# A nanobody interface with a bacterial Dabb family protein

The target, a Dabb family protein: MIRHIFIAPIKEGITEEKLNKEINLLKAMKDNIPEIMDLTIGKNTGWVGGENAVTMVVDLKDKEAFEAYMVHPYHVFINSINGTEDDCFVTSELYSAQIECEK

The starting nanobody, numbered sequentially along its chain: QVQLVESGGGLVQAGGSLRLSCAASGFTLDTFPVAWFRRAPGKEREFVAAVGASGGVTYYADSVKGRFTISRDHAKNTVSLQMNSLRPEDTAVYYCAAFGHPTSSDSGGSFKAYWGQGTRVTVSA

Structure prediction before any mutation:
């Protein structure tokens, strides 16, 4: 299976309320994108690096499922917000990776 | 310089066809998911169709399913939207967008949405 990981730094001045709304929008991808096998998201603890950031992990069956996820209308809608003033994340500093693994 | 440019818009009568093209310069489009959106006067931008990086996975809005076909031309570095059986409600400015990195993975996995300027489609009754 494919495990897609992203870590997104939070913009300065983002309220906890606005951040929680964005996290809930991302959580809802699980219910709206059938290719998602599992989704975990949370604000980073900051214990060793990763301060003031959100981490999300999305599990998918294979590369075809990952491609479907990336172009799914729900996900594309979320991407269309990025780079606007409604955006919570410093997208220029976002890190993402995909690994092949067994769960 | 990274650019997406739409072409193929114009005026057409209801029931007619148009083929839109989205061409990338400054990067290879093959590694990017590509989507078409449209915005009608006085309406919000809406999803039309999308194709995965490999070209095997496609999505269509219900309003265009069966009438529109999205496809890639790897040799021309383009994505096309074939629009058949056009209706007046298809009148809009059509935008293509590519999601991801325009050149390489050196930017640390940053996601970006690159948008074209749009091409106008007018479908007369």
């Amino acid at each position: 299976m494919i495990r897609h990981i992203f870590i997104a730094p939070i913009k300065e001045g983002i309220t906890e309320e606005k951040l929680n709304k964005e996290i809930n929008l991302l959580k809802a991808m699980k219910d709206n994108i059938p290719e998602i096998m599992d989704l975990t998201i949370g604000k980073n603890t900051g214990w060793v690096g990763g301060e003031n950031a959100v981490t999300m992990v999305v599990d998918l069956k294979d590369k075809e499922a990952f491609e479907a996820y990336m172009v799914h209308p729900y996900h594309v809608f979320i991407n269309s917000i990025n780079g606007t003033e409604d955006d919570c994340f410093v997208t220029s500093e976002l890190y993402s990776a995909q690994i092949e693994c067994e769960k | 310089q990274v650019q997406l440019v739409e072409s193929g818009g114009g005026l057409v009568q209801a029931g007619g066809s148009l083929r839109l093209s989205c061409a990338a310069s400054g990067f290879t489009l093959d590694t990017f998911p590509v989507a078409w959106f449209r915005r009608a006067p006085g309406k919000e931008r809406e999803f039309v169709a999308a194709v995965g990086a490999s070209g095997g996975v496609t999505y269509y809005a219900d309003s265009v399913k069966g009438r529109f076909t999205i496809s890639r031309d790897h040799a021309k570095n383009t994505v096309s939207l074939q629009m058949n059986s056009l209706r007046p409600e298809d009148t809009a400015v059509y935008y293509c967008a590519a999601f991801g990195h325009p050149t390489s993975s050196d930017s640390g996995g940053s996601f970006k949405a690159y948008w074209g300027q749009g091409t106008r489609v007018t479908v007369s009754a």

All structures and outcomes here are computed predictions about the interface, not measurements.

## The CDR3 and CDR2 loops

The first candidate, G108->I in the binder's CDR3, scores about level with the start. Glycine grazes target Y95 and S96, while isoleucine finds no lasting partner for its hydrophobic side chain. The start remains the working design.

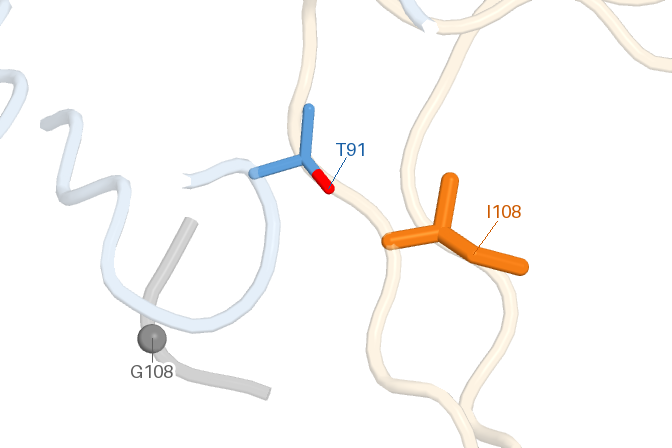
G108->I near target T91, with the old binder laid onto the new pose: old side chain gray, new one orange, target blue. Throughout, dashed lines are the polar contacts of just the one model drawn; the text counts only contacts that most of the models share.

A113->Q, also in CDR3, leaves predicted binding about unchanged. Alanine only brushes target N79, whereas glutamine rests against it and hydrogen-bonds to its backbone. The cost of taking a polar group out of water may offset that bond, and A113 stays.

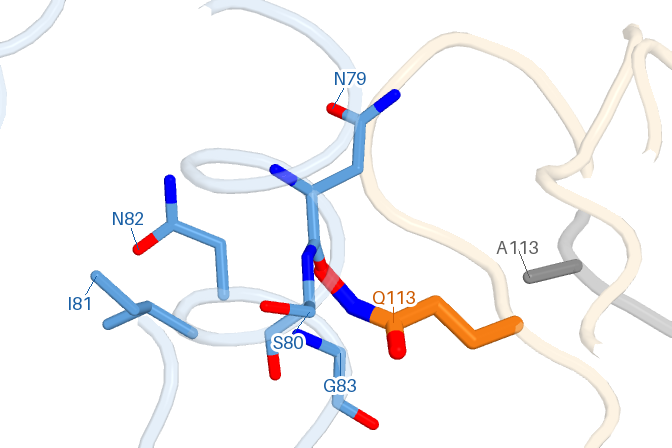
A113->Q beside target residues N79 through G83.

A50->W/Y59->W in CDR2 scores below the working design. Before the edits, A50 skims target V71, and Y59 lies against target A68, V71, H72 and P73. Afterward the binder cannot be placed reliably, so crowding by the tryptophans is only a guess.

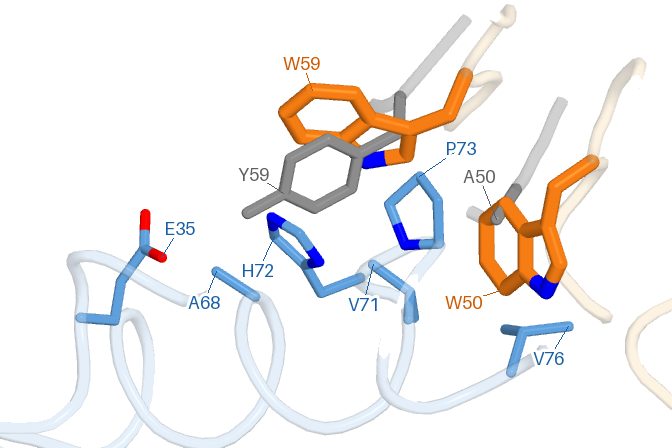
A50->W/Y59->W with target A68, V71, H72, P73 and V76.

With G109->F in CDR3, the score hardly moves. Glycine's faint contact with target L94, Y95 and S96 gives way to a ring with no stable partner, although binder F111 now reaches target F6. The edit is set aside.

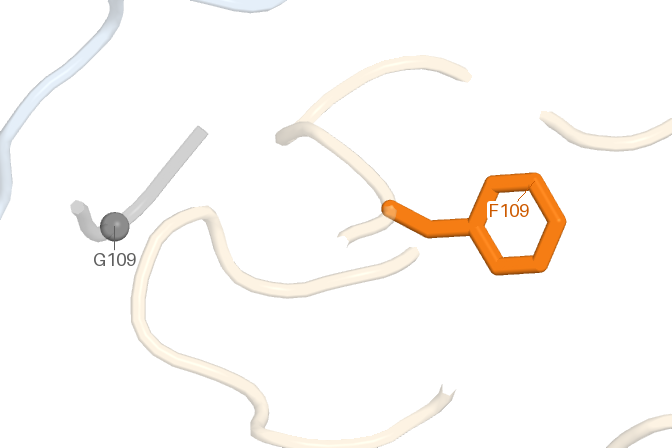
G109->F, with the old binder laid onto the new pose and no target residue close enough to draw.

The CDR3 candidate F99->P/S110->G is expected to be a weaker binder. It removes a ring that meets target V76 and N79, along with a serine that hydrogen-bonds to the backbone of target S92. The resulting pose is uncertain, and neither edit can be blamed alone.

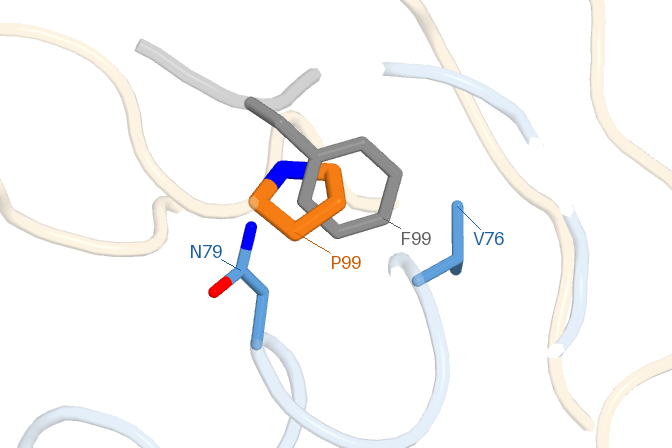
F99->P with target V76 and N79.

A50->L in CDR2 scores below the working design. Alanine sits at the edge of target V71, and leucine yields no dependable pose. Together with the earlier candidate containing W50, this suggests little room at position 50.

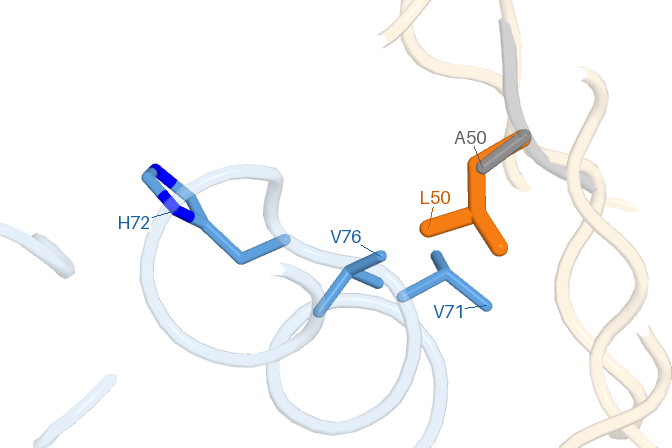
A50->L, laid onto the earlier design's pose, with target V71, H72 and V76.

A53->P/F111->W scores above the start and becomes the working design. In CDR2, proline meets target M70 where alanine had no steady partner. In CDR3, phenylalanine's contact with target L94 is replaced by tryptophan's with target F6, L26, M56 and F89. Burying more hydrophobic surface plausibly helps, but the pose also shifts, and this candidate does not separate the edits.

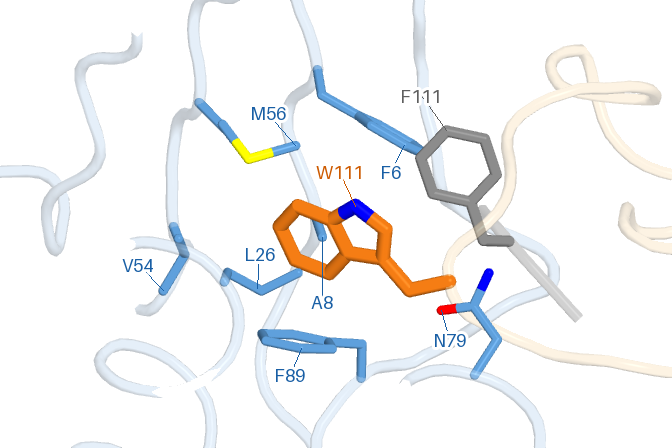
F111->W among target F6, L26, M56 and F89, with the old binder laid onto the new pose.

## CDR1 and the early part of CDR3

P33->T in CDR1 is expected to give a stronger binder and is carried forward. Proline touches target M70 and V71, while threonine keeps only V71. The pose shifts: binder A50 settles against target V71, and W111 trades target F6 for T91, while Y59 leaves target A68 and F99 leaves target V76. The benefit may lie in this reseating.

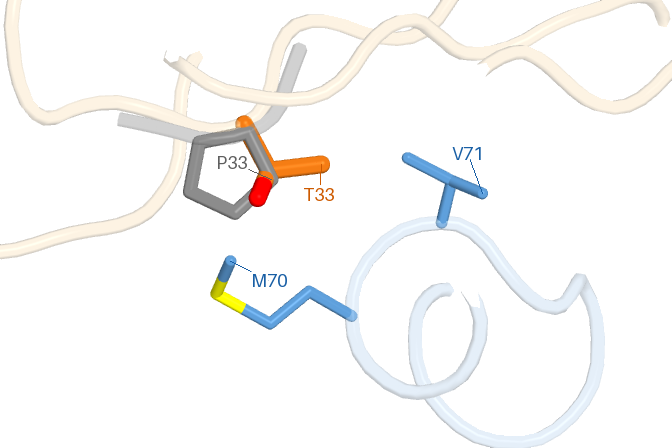
P33->T beside target M70 and V71.

P102->D in CDR3 scores far above the working design and is kept. Neither residue holds a steady target contact, so direct contacts do not explain the gain. Binder S110 does regain its hydrogen bond to the backbone of target S92, hinting that replacing the rigid proline lets the loop settle differently.

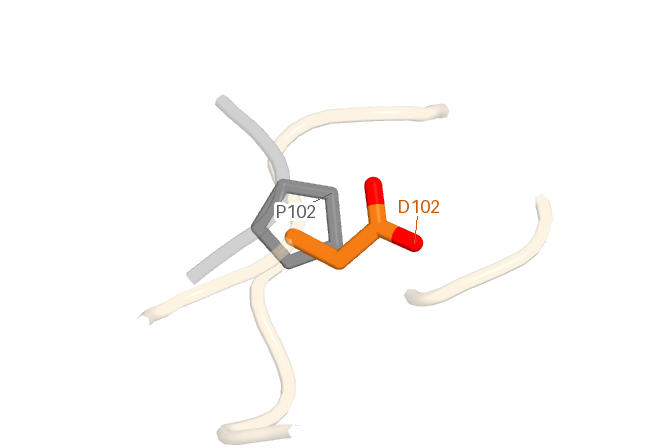
P102->D, with no target residue close enough to draw.

Next door, H101->D is expected to make a far weaker binder. Histidine leans on target L94 and hydrogen-bonds to target S96. The shorter, negatively charged aspartate scarcely reaches S96, and the bond from binder S110 to target S92 disappears too. H101 may therefore brace the loop as well as contact the target.

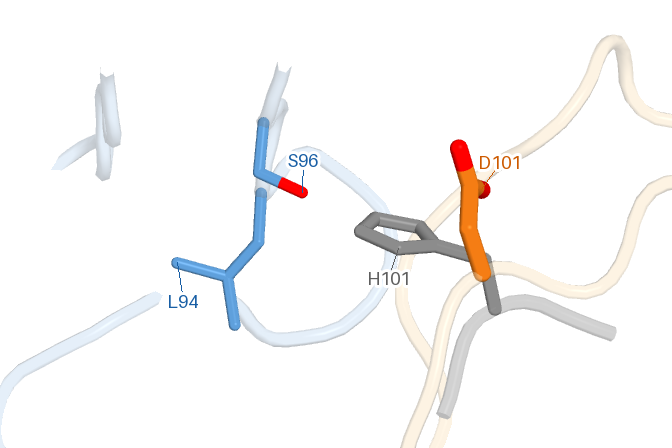
H101->D with target L94 and S96.

Back in CDR1, T33->M scores on a par with the working design. Methionine extends threonine's contact with target V71 to M70 and V76, but ordering so flexible a side chain may cancel the benefit. T33 stays.

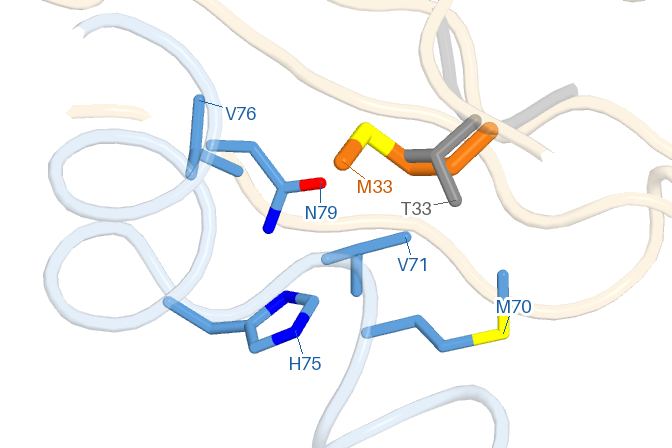
T33->M with target M70, V71 and V76.

## CDR2 and CDR3 along the target's helices

G52->F in CDR2 makes little difference to the score and is not kept. Glycine lightly touches target E67 and V71, whereas the ring lies against target F66, E67 and M70. Losses nearby appear to balance this: binder T33 leaves V71, P53 leaves M70, and S54 loses its backbone hydrogen bond to E67.

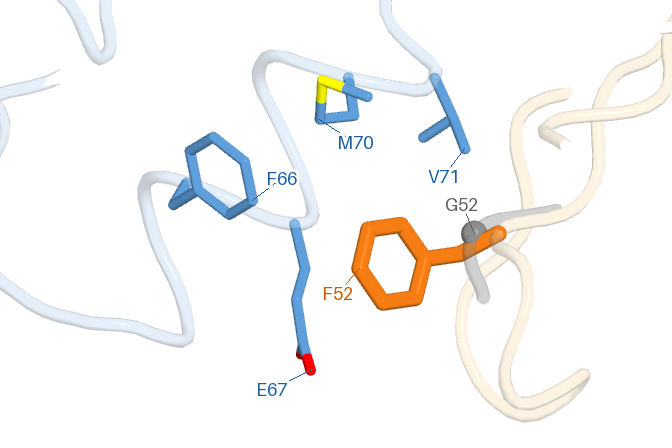
G52->F with target F66, E67, M70 and V71.

Y59->F/W111->H scores below the working design. Phenylalanine preserves tyrosine's contacts with target V71, H72 and P73. Tryptophan, by now seated against target N79, N82 and T91, gives way to a smaller ring that meets target L94 instead. This points toward position 111, though the missing tyrosine hydroxyl could also matter.

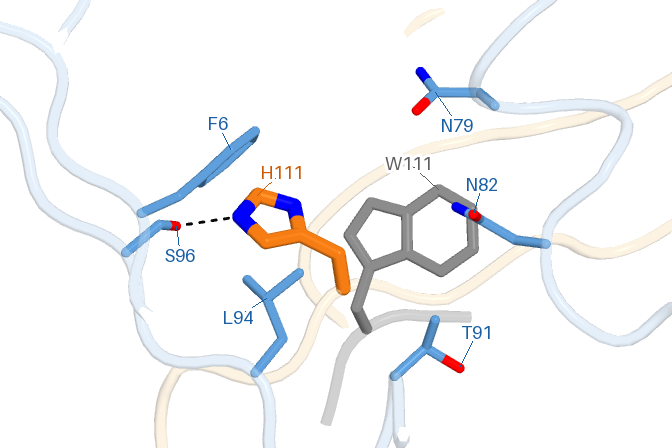
W111->H with target N79, N82, T91 and L94.

Restoring the starting residue with P53->A is expected to give a weaker binder. Proline nestles against target E67 and M70. Alanine holds neither, and binder S54 loses its backbone hydrogen bond to E67. This single edit isolates a contribution from proline, perhaps through both packing and loop shape.

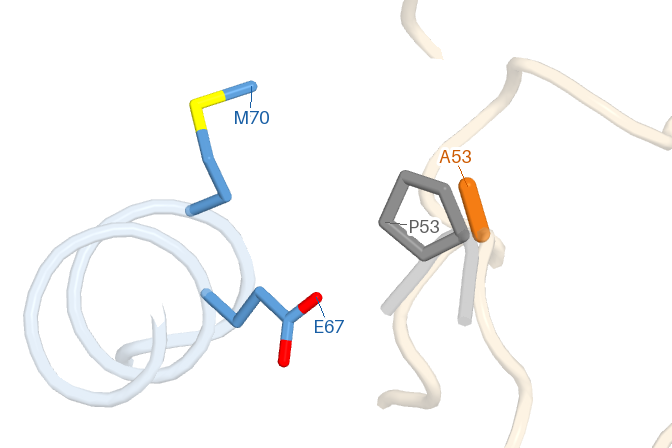
P53->A beside target E67 and M70.

In CDR3, F99->V scores far below the working design. The ring spans target N79 and S80, but valine reaches only N79. Binder T33 and A113 gain contacts, yet F47 leaves target V76, P53 leaves target M70, and S54's backbone bond to target E67 breaks. The large side chain seems to support the fit well beyond its own site.

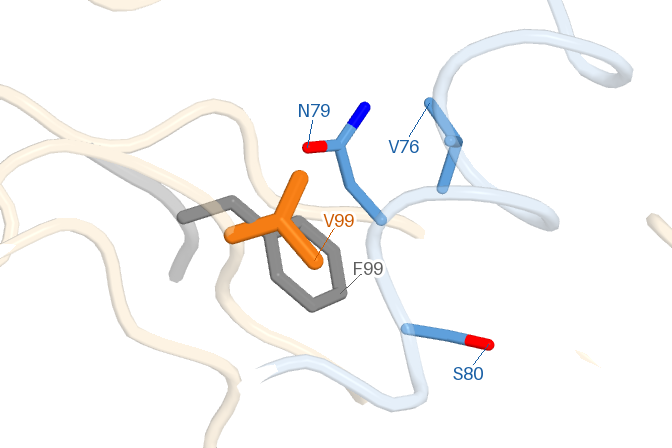
F99->V with target V76, N79 and S80.

The candidate S110->F is expected to be a much weaker binder. Phenylalanine lacks serine's hydroxyl and exchanges the hydrogen bond at target S92 for contact with target E93 and Y95. New interactions appear, including a backbone bond between binder W111 and target L94. They apparently cannot compensate for that exchange, along with A50's lost contact at target V71 and S54's lost backbone bond to target E67.

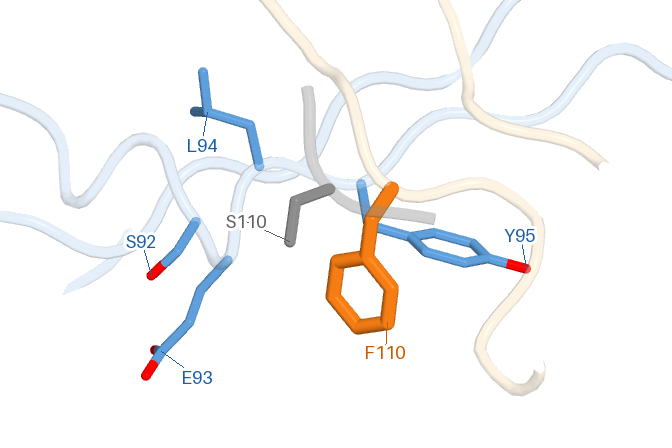
S110->F alongside target S92, E93, L94 and Y95.

P53->V in CDR2 scores below the working design. Valine keeps neither of proline's partners, target E67 and M70, and binder S54 stops hydrogen-bonding to E67 altogether. Since alanine also falls short, proline's backbone constraint probably matters more than hydrophobicity alone.

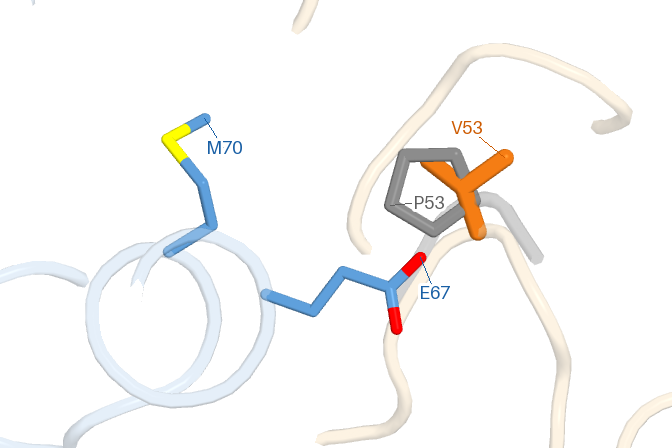
P53->V beside target E67 and M70.

With Y59->I, the nanobody is expected to be a far weaker binder. Isoleucine retains target V71 and P73 but loses H72. Binder P53 also slips off target M70, and S54 loses its backbone bond to target E67. A flat aromatic ring likely suits this surface better than a branched chain.

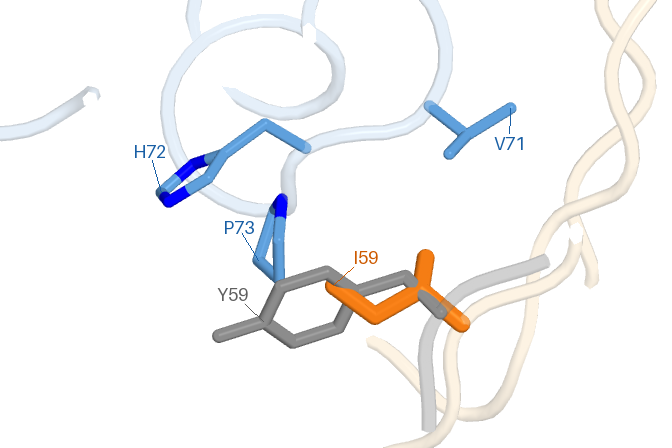
Y59->I with target V71, H72 and P73.

## The whole interface

The best design overall carries P33->T/A53->P/P102->D/F111->W. It scores far above the start, and its interface is predicted with moderate confidence.

Its sequence: QVQLVESGGGLVQAGGSLRLSCAASGFTLDTFTVAWFRRAPGKEREFVAAVGPSGGVTYYADSVKGRFTISRDHAKNTVSLQMNSLRPEDTAVYYCAAFGHDTSSDSGGSWKAYWGQGTRVTVSA

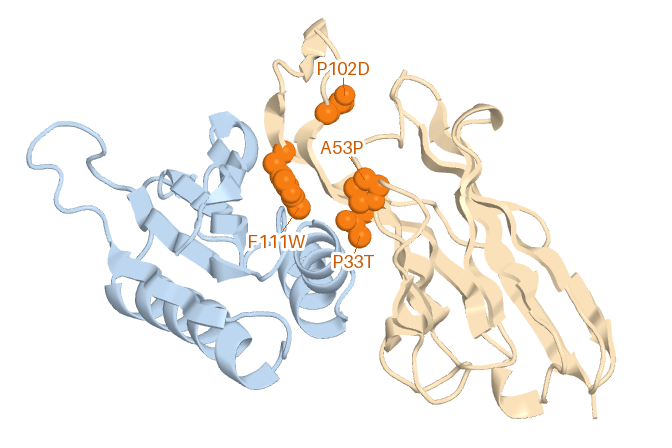
The final complex, with the target pale blue, the binder pale orange and side chains that differ from the start as orange spheres.

Along the target's stretch from E67 to P73, the predictions favor a binder with proline at 53 against E67 and M70, serine at 54 hydrogen-bonding to E67, and an aromatic ring at 59 over V71, H72 and P73. Beside target V71, they favor a small residue at 50 and threonine at 33, where methionine does about as well. Framework residues F37, F47 and W115 add contact around target V76 and S80, though no candidate varies them.

In CDR3, the predictions favor phenylalanine at 99 against target N79 and S80, histidine at 101 bonding to target S96, and serine at 110 bonding to the backbone of target S92. Aspartate is strongly preferred to proline at 102 despite having no steady contact. Tryptophan at 111 appears useful, but is only ever changed alongside another edit.

The predictions disfavor bulk at 50, alanine or valine at 53, branched aliphatic replacements for the rings at 59 and 99, aspartate at 101 and phenylalanine at 110. The larger side chains tried at 52, 108, 109 and 113 bring no predicted gain, even where they add contact.